# Side-chain edits in an antibody Fv directed at a LytTR-type protein

The target was an HTH LytTR-type domain-containing protein from Spirosomataceae.

Target sequence: MHKLRKNEPNEIIYLKADSNYTIFEFTNGEKDISGFTLKHHQEKPELKGFLRVNRAYLLNPKYIDRIIKQDSTFDIRLSDGTKTKVSRRRLQTIIPRAEKYSLFG

Starting Fv, numbered sequentially along each chain: VH: QVQLVQSGAEVKKPGSSVKVSCKSSGGSDNVQESSWVRQAPGQGLDWMGGISFIFGGTAYAQKFQGRVTISADIFSNTAYMELNSLTSEDTAVYFCARLERDGDNYYMDVWGQGTTVTVSS VL: QSALTQPPAVSGTPGQRVTISCSGSDSLLGVSDVNWYQQFPGTAPKLLIYSNNKRPSVVPDRFSGSKSGTSASLAISGLQSEDEAEYYCAALDPSLKIFVFGGGTQLTVL

Modelled complex:
Amino acid sequence: MHKLRKNEPNEIIYLKADSNYTIFEFTNGEKDISGFTLKHHQEKPELKGFLRVNRAYLLNPKYIDRIIKQDSTFDIRLSDGTKTKVSRRRLQTIIPRAEKYSLFG
Amino acid sequence: QVQLVQSGAEVKKPGSSVKVSCKSSGGSDNVQESSWVRQAPGQGLDWMGGISFIFGGTAYAQKFQGRVTISADIFSNTAYMELNSLTSEDTAVYFCARLERDGDNYYMDVWGQGTTVTVSS
Amino acid sequence: QSALTQPPAVSGTPGQRVTISCSGSDSLLGVSDVNWYQQFPGTAPKLLIYSNNKRPSVVPDRFSGSKSGTSASLAISGLQSEDEAEYYCAALDPSLKIFVFGGGTQLTVL
């Protein structure tokens, strides 16, 4: 089990499912790898504010730079330039939890 | 390459309202937040207000509070600014601008061409 | 009476280095980054400098910015006649979620 350091959740940009592993992406460019699923990490109290946007990504809303409308989907851009897709249905479930990180709400 | 294209010039009478549109086109990225800034003849830039397209939140400068309404349609990538109860002091060029983010800082990285609104009797 | 104070005018000759100052309160420039915009007559403003000292790739490197405490400065080295324009500093008031522009500085190239 990956054990988070003090204040480490604020340093995490996102968690990503990759085959049998979960990858942690940090603000300093470092990565960690966990043998536990993305769902397992999502249930941890220290990651409670994080947003599950698809099967592959659990995002720290603090690092959402932009939500980009495409034709039939939305992209979420993170502070490191990473983009990931979110369906309209799932966006509706995350909007209330993400709005405090936008400039005007 | 993102471009912001605003609606055309308007001539209005005192007491009326004006609604200016600002459509984002080009590039793959849509506008998430935008601002409206006006400039009276020979004067500086005067921030009016802004909006989040996705979340719908707005903020307005105190000077315009109660007279301005900013709205957006994310599906058409268009923002609107409506200013009511016009006087001759509202004669100005009205700009829309896209807000971009760098950490905790926000800045206006793309500007529309401006819309001249003339208020005269 | 902007919360950001700029000189109304500065001038220089071609090849000189000129600076344009921008000062504000602790509650504004003490906590927020400064952005700079350039405006030619009859045109929309353009982003020149963001986040105190960052320059978009399309902006020549003779433009630079800095911020120390509650004061910010835009510097133009190797001044050219096409730099004659109005220059605005701006900052976000994070508590009110509003933007403040300086009064603008007219740069004249003699």
């Amino acid at each position: 089990m990956h054990k988070l350091r003090k204040n480490e959740p604020n340093e995490i940009i996102y968690l990503k499912a990759d085959s049998n592993y979960t990858i942690f992406e940090f603000t300093n460019g470092e990565k960690d790898i966990s043998g536990f699923t993305l769902k397992h990490h999502q249930e941890k109290p220290e990651l409670k504010g994080f947003l599950r946007v698809n099967r592959a990504y659990l995002l720290n809303p603090k690092y959402i730079d932009r939500i980009i409308k495409q034709d039939s989907t939305f992209d979420i851009r993170l502070s490191d330039g990473t983009k990931t897709k979110v369906s309209r249905r799932r966006l509706q479930t995350i909007i209330p939890r993400a709005e405090k990180y936008s400039l005007f709400g | 390459q993102v471009q912001l294209v605003q609606s055309g010039a308007e001539v209005k009478k005192p007491g009326s309202s004006v609604k200016v549109s600002c459509k984002s086109s080009g590039g793959s990225d849509n506008v998430q937040e935008s601002s409206w800034v006006r400039q009276a003849p020979g004067q500086g830039l005067d921030w009016m207000g802004g909006i989040s397209f996705i979340f719908g939140g707005t903020a307005y400068a105190q000077k315009f509070q109660g007279r301005v309404t900013i709205s957006a349609d994310i599906f058409s990538n268009t923002a609107y600014m409506e200013l009511n109860s016009l006087t001759s002091e509202d004669t100005a060029v009205y700009f829309c601008a896209r807000l971009e983010r760098d950490g905790d800082n926000y800045y206006m990285d793309v500007w529309g061409q401006g819309t001249t609104v003339t208020v005269s009797s | 009476q902007s919360a950001l104070t700029q000189p109304p005018a500065v001038s220089g000759t071609p090849g000189q280095r000129v600076t344009i100052s921008c000062s504000g309160s602790d509650s504004l420039l003490g906590v927020s980054d400064v952005n700079w915009y350039q405006q030619f007559p009859g045109t929309a403003p353009k982003l020149l400098i963001y986040s105190n000292n960052k320059r978009p790739s399309v902006v020549p490197d003779r433009f630079s910015g800095s911020k120390s405490g509650t004061s910010a400065s835009l510097a133009i080295s190797g001044l050219q006649s096409e730099d004659e324009a109005e220059y605005y500093c701006a900052a976000l008031d994070p508590s009110l979620k509003i933007f403040v522009f300086g009064g603008g500085t007219q740069l004249t190239v003699l």

All structures were computed rather than measured, and each change in predicted binding reflects how a structure prediction model scored that mutant's interface.

## 1. Light-chain Lys97Gln

The light-chain Lys97Gln mutant scored below the starting design. The lysine had donated a hydrogen bond to the backbone of target Leu103. A shorter, neutral glutamine may have replaced it poorly, although the mutant could not be placed reliably on the target.

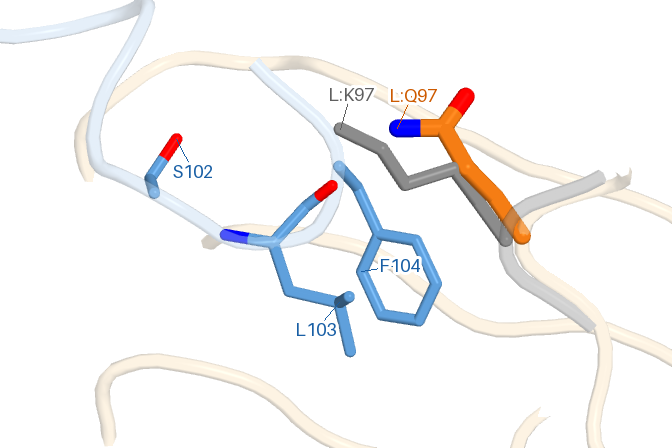
Light-chain Lys97Gln laid onto the earlier pose, with the old side chain in gray, the new one in orange, and target Ser102, Leu103 and Phe104 in blue. Throughout, dashed lines are the polar contacts of just the one model drawn; a bond that most other predictions lack is treated as absent in the text.

## 2. Heavy-chain Arg101Trp

Heavy-chain Arg101Trp underperformed the starting design in silico. This CDR-H3 arginine had only grazed target Ile64, Asp65 and Tyr101, and the mutant's binding mode was uncertain. Added bulk or the loss of positive charge near Asp65 may have been responsible.

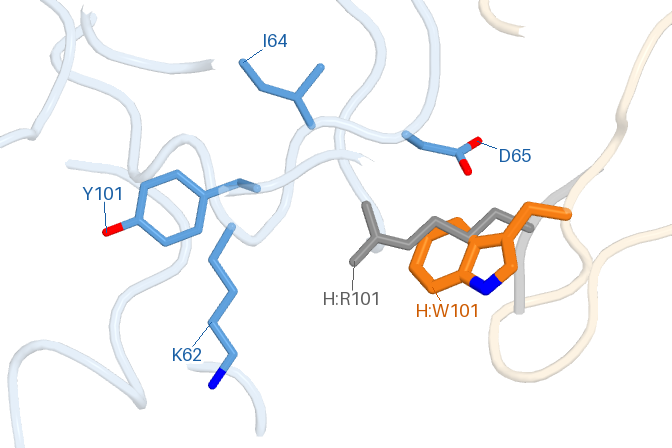
Heavy-chain Arg101Trp beside target Lys62, Ile64, Asp65 and Tyr101.

## 3. Heavy-chain Gly57Ala

Heavy-chain Gly57Ala scored about level with the starting design and was not retained. This CDR-H2 position exchanged a backbone hydrogen bond to target Gly105 for contact with target Phe104, while light-chain Lys97 switched its hydrogen bond from target Leu103 to Gly105. Gains and losses apparently cancelled.

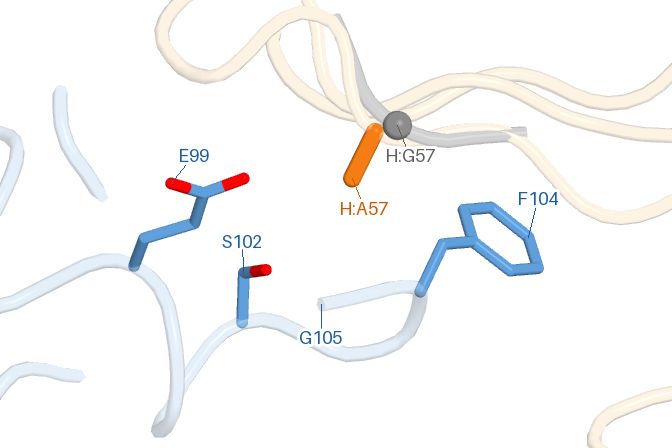
Heavy-chain Gly57Ala near target Phe104 and Gly105.

## 4. Heavy-chain Glu100Leu

By the score, heavy-chain Glu100Leu was inferior to the starting design. The CDR-H3 glutamate had formed salt bridges with target Arg66 and Arg77. No dependable complex emerged with leucine, which presumably left these positive charges without their partner.

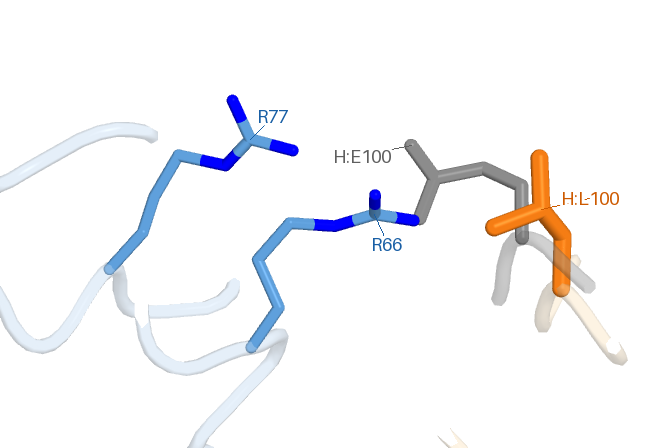
Heavy-chain Glu100Leu with target Arg66 and Arg77.

## 5. Heavy-chain Asp29Val

Heavy-chain Asp29Val was comparable to the starting design in silico and was set aside. The CDR-H1 salt bridge to target Lys83 disappeared, and the backbone of target Lys69 bonded to the valine's backbone instead of heavy-chain Asn30. The salt bridge therefore seemed dispensable in this background.

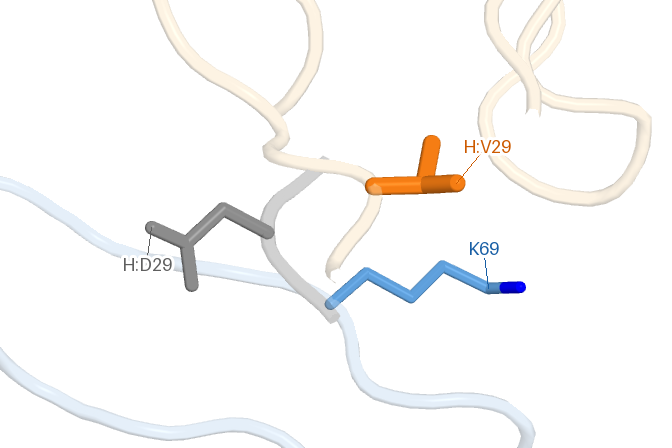
Heavy-chain Asp29Val near target Lys69, with the old binder laid onto the new pose.

## 6. Heavy-chain Leu99Lys

With heavy-chain Leu99Lys, the Fv scored below the starting design. This CDR-H3 leucine had rested against target Phe104 while its backbone bonded to target Arg66. The mutant's placement was unresolved, but a charged side chain probably suited the aromatic neighbour poorly.

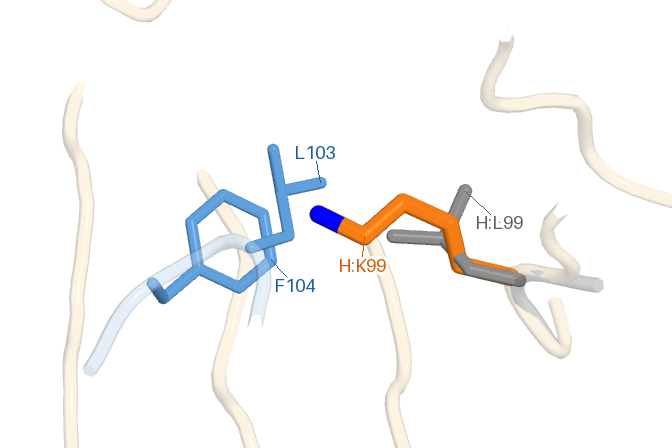
Heavy-chain Leu99Lys laid onto the earlier pose beside target Leu103 and Phe104.

## 7. Heavy-chain Phe55Arg

Heavy-chain Phe55Arg outperformed the starting design in silico and became the best design so far. The CDR-H2 phenylalanine had lain against target Ile67, Ile95, Ala98, Glu99, Ser102 and Gly105. Arginine instead hydrogen-bonded to target Tyr101 and the backbone of Ala98 and Glu99, while leaning on Tyr101 and Gly105.

This site apparently rewarded a long side chain able to donate hydrogen bonds, which a phenyl ring cannot offer. Nearby, heavy-chain Ser52 gained contact with target Phe104, although heavy-chain Gly57 lost its bond to target Gly105.

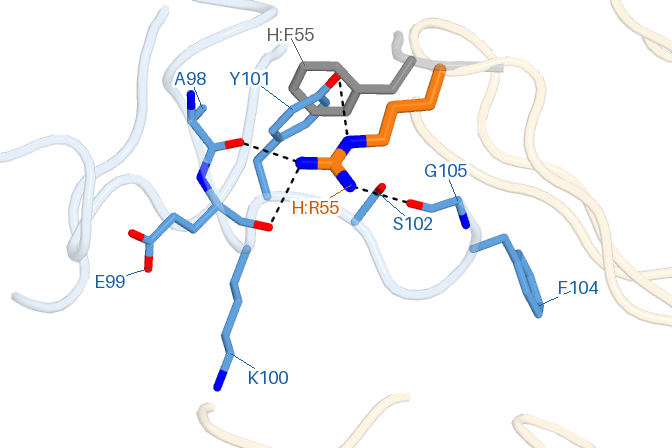
Heavy-chain Phe55Arg among target Ala98, Glu99, Tyr101 and Gly105.

## 8. Light-chain Leu92Val

Light-chain Leu92Val scored far below the best design so far. The CDR-L3 leucine had made hydrophobic contact with target Leu103. Valine is also nonpolar but shorter, so reach may have mattered, though there was no trustworthy structure to confirm this.

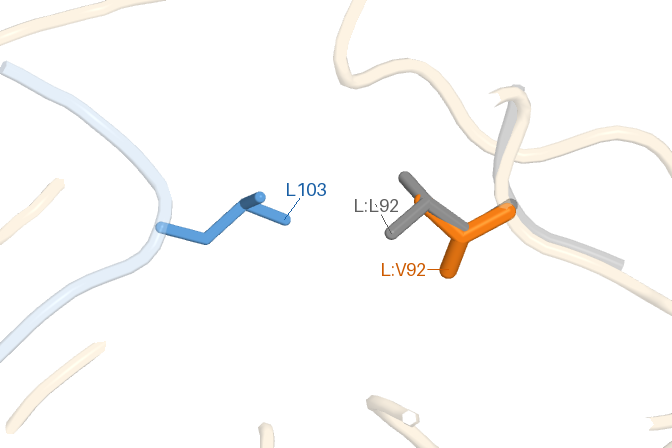
Light-chain Leu92Val laid onto the earlier pose next to target Leu103.

## 9. Heavy-chain Gln32Arg

The heavy-chain Gln32Arg mutant was greatly inferior by the score to the best design so far. The CDR-H1 glutamine had lain along target Arg66, Ile67 and Ile68. Arginine yielded no settled arrangement, plausibly because it brought a larger, positive side chain close to Arg66.

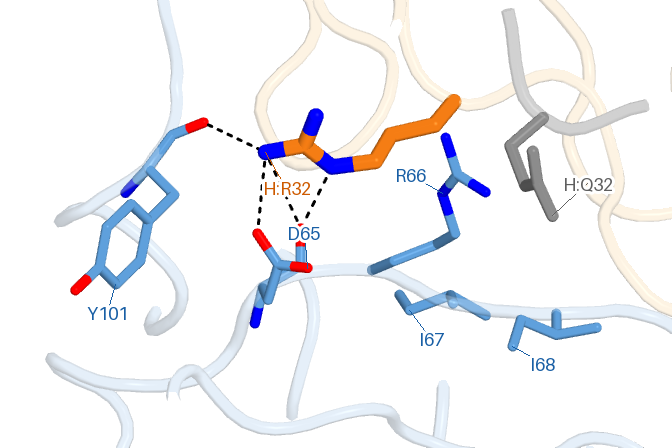
Heavy-chain Gln32Arg alongside target Arg66, Ile67 and Ile68.

## 10. Heavy-chain Asp29Tyr

In silico, heavy-chain Asp29Tyr underperformed the best design so far. Despite lying near the like charge of target Asp75, the aspartate had touched target Ile68, hydrogen-bonded to Gln70 and paired with Lys83. Tyrosine made only a backbone hydrogen bond with target Lys69, and neighbouring CDR-H1 contacts rearranged. Since valine had been tolerated earlier, the cost may have come from the ring's bulk or from aspartate's broader role in this background.

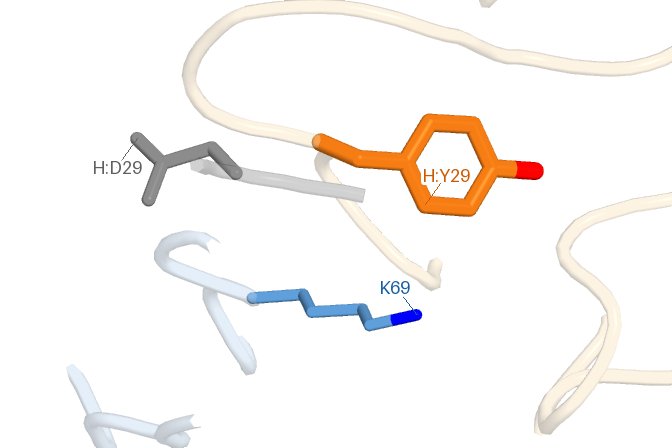
Heavy-chain Asp29Tyr near target Lys69, with the old binder laid onto the new pose.

## 11. Heavy-chain Thr58Glu

Heavy-chain Thr58Glu scored below the best design so far. The CDR-H2 threonine had made only marginal contact with target Phe104, and the mutant could not be positioned with confidence. The contacts did not explain this result.

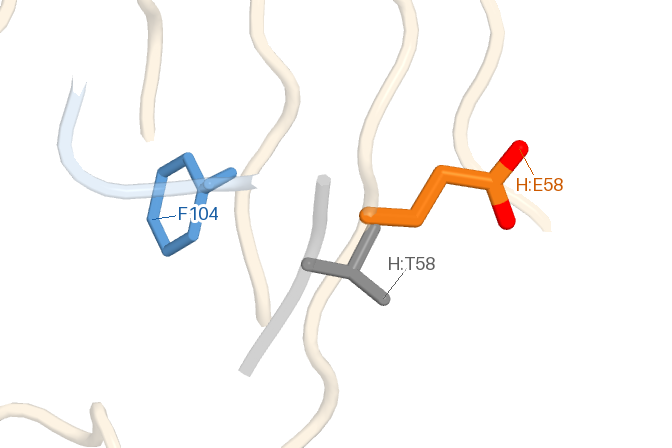
Heavy-chain Thr58Glu beside target Phe104.

## 12. Heavy-chain Gln32Asp

Heavy-chain Gln32Asp was superior by the score to the best design so far and was carried forward with Phe55Arg. Where glutamine had simply touched target Arg66, Ile67 and Ile68, aspartate formed a salt bridge with Arg66. Heavy-chain framework residue Ile74 also gained contact with target Phe74. Together with the arginine mutant, this suggested that position 32 favored a short side chain opposite in charge to Arg66.

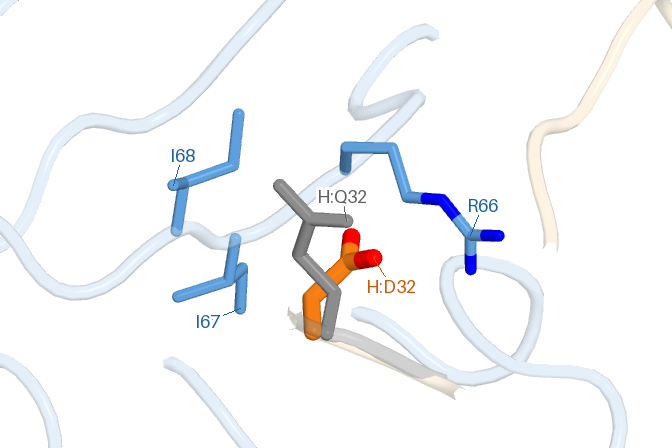
Heavy-chain Gln32Asp alongside target Arg66, Ile67 and Ile68.

## 13. Heavy-chain Tyr106Ala

Heavy-chain Tyr106Ala underperformed the best design so far by a wide margin in silico. The CDR-H3 ring had sat against target Leu103, and no convincing complex was predicted without it. As with light-chain Leu92Val, shrinking a side chain around Leu103 probably removed important hydrophobic contact.

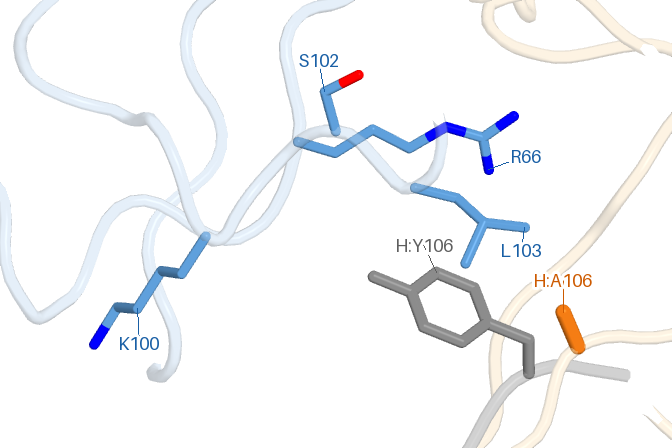
Heavy-chain Tyr106Ala with target Arg66, Ser102 and Leu103.

## 14. Heavy-chain Leu99Tyr

The heavy-chain Leu99Tyr mutant scored far below the best design so far. Leucine had fitted against target Leu103 and Phe104, whereas the tyrosine's contacts could not be established. Given that lysine had also been disfavored, the site seemed to need both nonpolar character and moderate size.

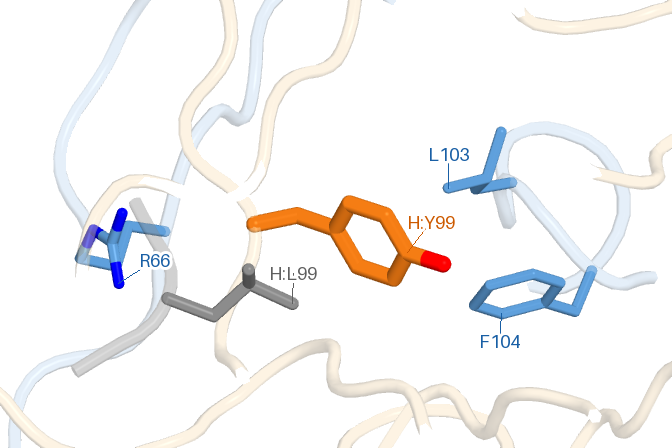
Heavy-chain Leu99Tyr with target Arg66, Leu103 and Phe104.

## 15. Heavy-chain Arg101Lys

Heavy-chain Arg101Lys scored above the best design so far and joined the retained edits. By this stage the arginine had a salt bridge to target Asp65 and hydrogen bonds to the backbone of Asp65 and Lys100. Lysine kept the salt bridge, gave up those hydrogen bonds and settled against target Arg66.

Elsewhere, heavy-chain Asn30 gained a backbone bond with target Lys69, and heavy-chain Glu33 and Tyr106 met target Phe104 and Arg66, respectively. Heavy-chain Asp32 lost its salt bridge, so that pairing was evidently not essential. Unlike tryptophan, lysine preserved the charge, and its slimmer tip may have let the loops fit better.

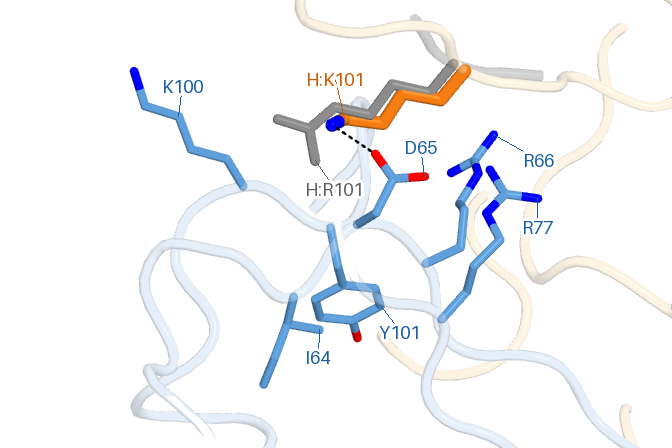
Heavy-chain Arg101Lys near target Asp65, Arg66 and Lys100.

## 16. Heavy-chain Ile54Thr

In silico, heavy-chain Ile54Thr outperformed the best design so far, and it was kept. The CDR-H2 isoleucine had touched target Ile67, Phe74 and Ile95, whereas threonine hydrogen-bonded to target Tyr101. Heavy-chain Asp32 gained a backbone bond with target Ile67, although heavy-chain Asp29 came close to the like-charged target Asp75. The new hydrogen bonds may have outweighed the lost hydrophobic contact.

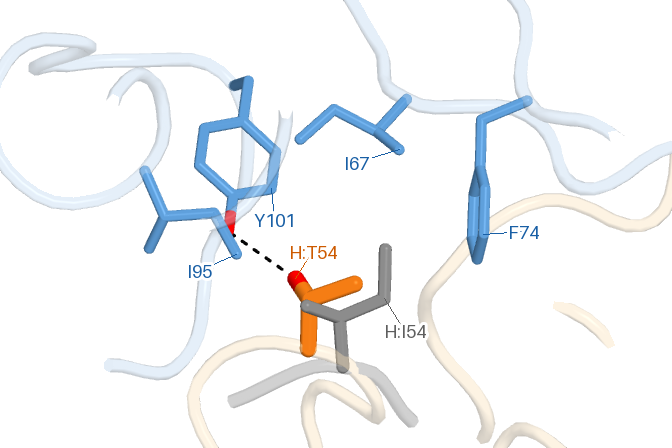
Heavy-chain Ile54Thr among target Ile67, Phe74, Ile95 and Tyr101.

## 17. Heavy-chain Arg55Phe

Heavy-chain Arg55Phe, which restored the original residue, was far inferior by the score to the best design so far. Arginine had hydrogen-bonded to target Tyr101, Ser102 and the Ala98 backbone. Phenylalanine merely rested against target Ala98, Glu99, Ser102 and Gly105. Heavy-chain Asn30 and Asp32 also lost their backbone bonds to the target, though Asp32 recovered its salt bridge. The result supported the inference that position 55 benefited from a hydrogen-bond donor.

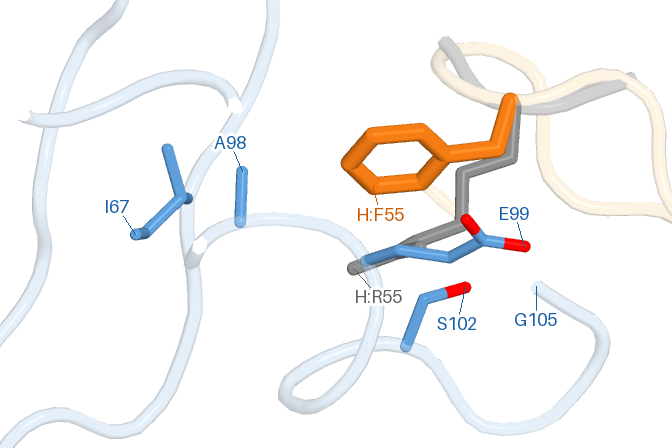
Heavy-chain Arg55Phe near target Ala98, Glu99, Ser102 and Gly105, with the old binder laid onto the new pose.

## The resulting design and the target's preferences

The best design overall carried heavy-chain Gln32Asp/Ile54Thr/Phe55Arg/Arg101Lys with an unchanged light chain. It scored far above the starting design, and its interface was predicted with moderate confidence.

Final sequence: VH: QVQLVQSGAEVKKPGSSVKVSCKSSGGSDNVDESSWVRQAPGQGLDWMGGISFTRGGTAYAQKFQGRVTISADIFSNTAYMELNSLTSEDTAVYFCARLEKDGDNYYMDVWGQGTTVTVSS VL: QSALTQPPAVSGTPGQRVTISCSGSDSLLGVSDVNWYQQFPGTAPKLLIYSNNKRPSVVPDRFSGSKSGTSASLAISGLQSEDEAEYYCAALDPSLKIFVFGGGTQLTVL

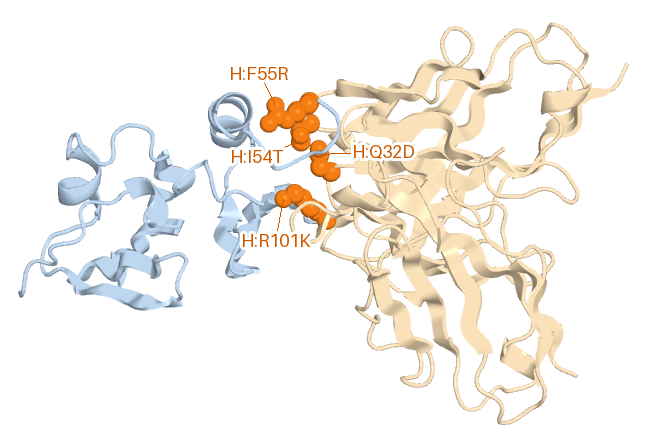
The whole final complex, with the target in pale blue, the binder in pale orange and the side chains that differ from the start as orange spheres.

The predictions favored a close-fitting hydrophobic surround for target Leu103 and Phe104, built from heavy-chain Leu99 and Tyr106 and light-chain Leu92, with light-chain Lys97 bonding to the target backbone. Along the target's strands they favored complementary charge: acidic residues at heavy-chain positions 32 and 100 near target Arg66, the latter also reaching Arg77, and lysine at heavy-chain position 101 facing target Asp65. Around target Tyr101, they preferred hydrogen-bonding threonine and arginine at heavy-chain positions 54 and 55 to the original hydrophobic residues.

The predictions disfavored shortening the side chains around target Leu103. In the heavy chain, they also argued against charge or extra bulk at position 99, positive charge at 32, loss of the acid at 100, glutamate at 58, and aromatic rings at 29, 55 or 101.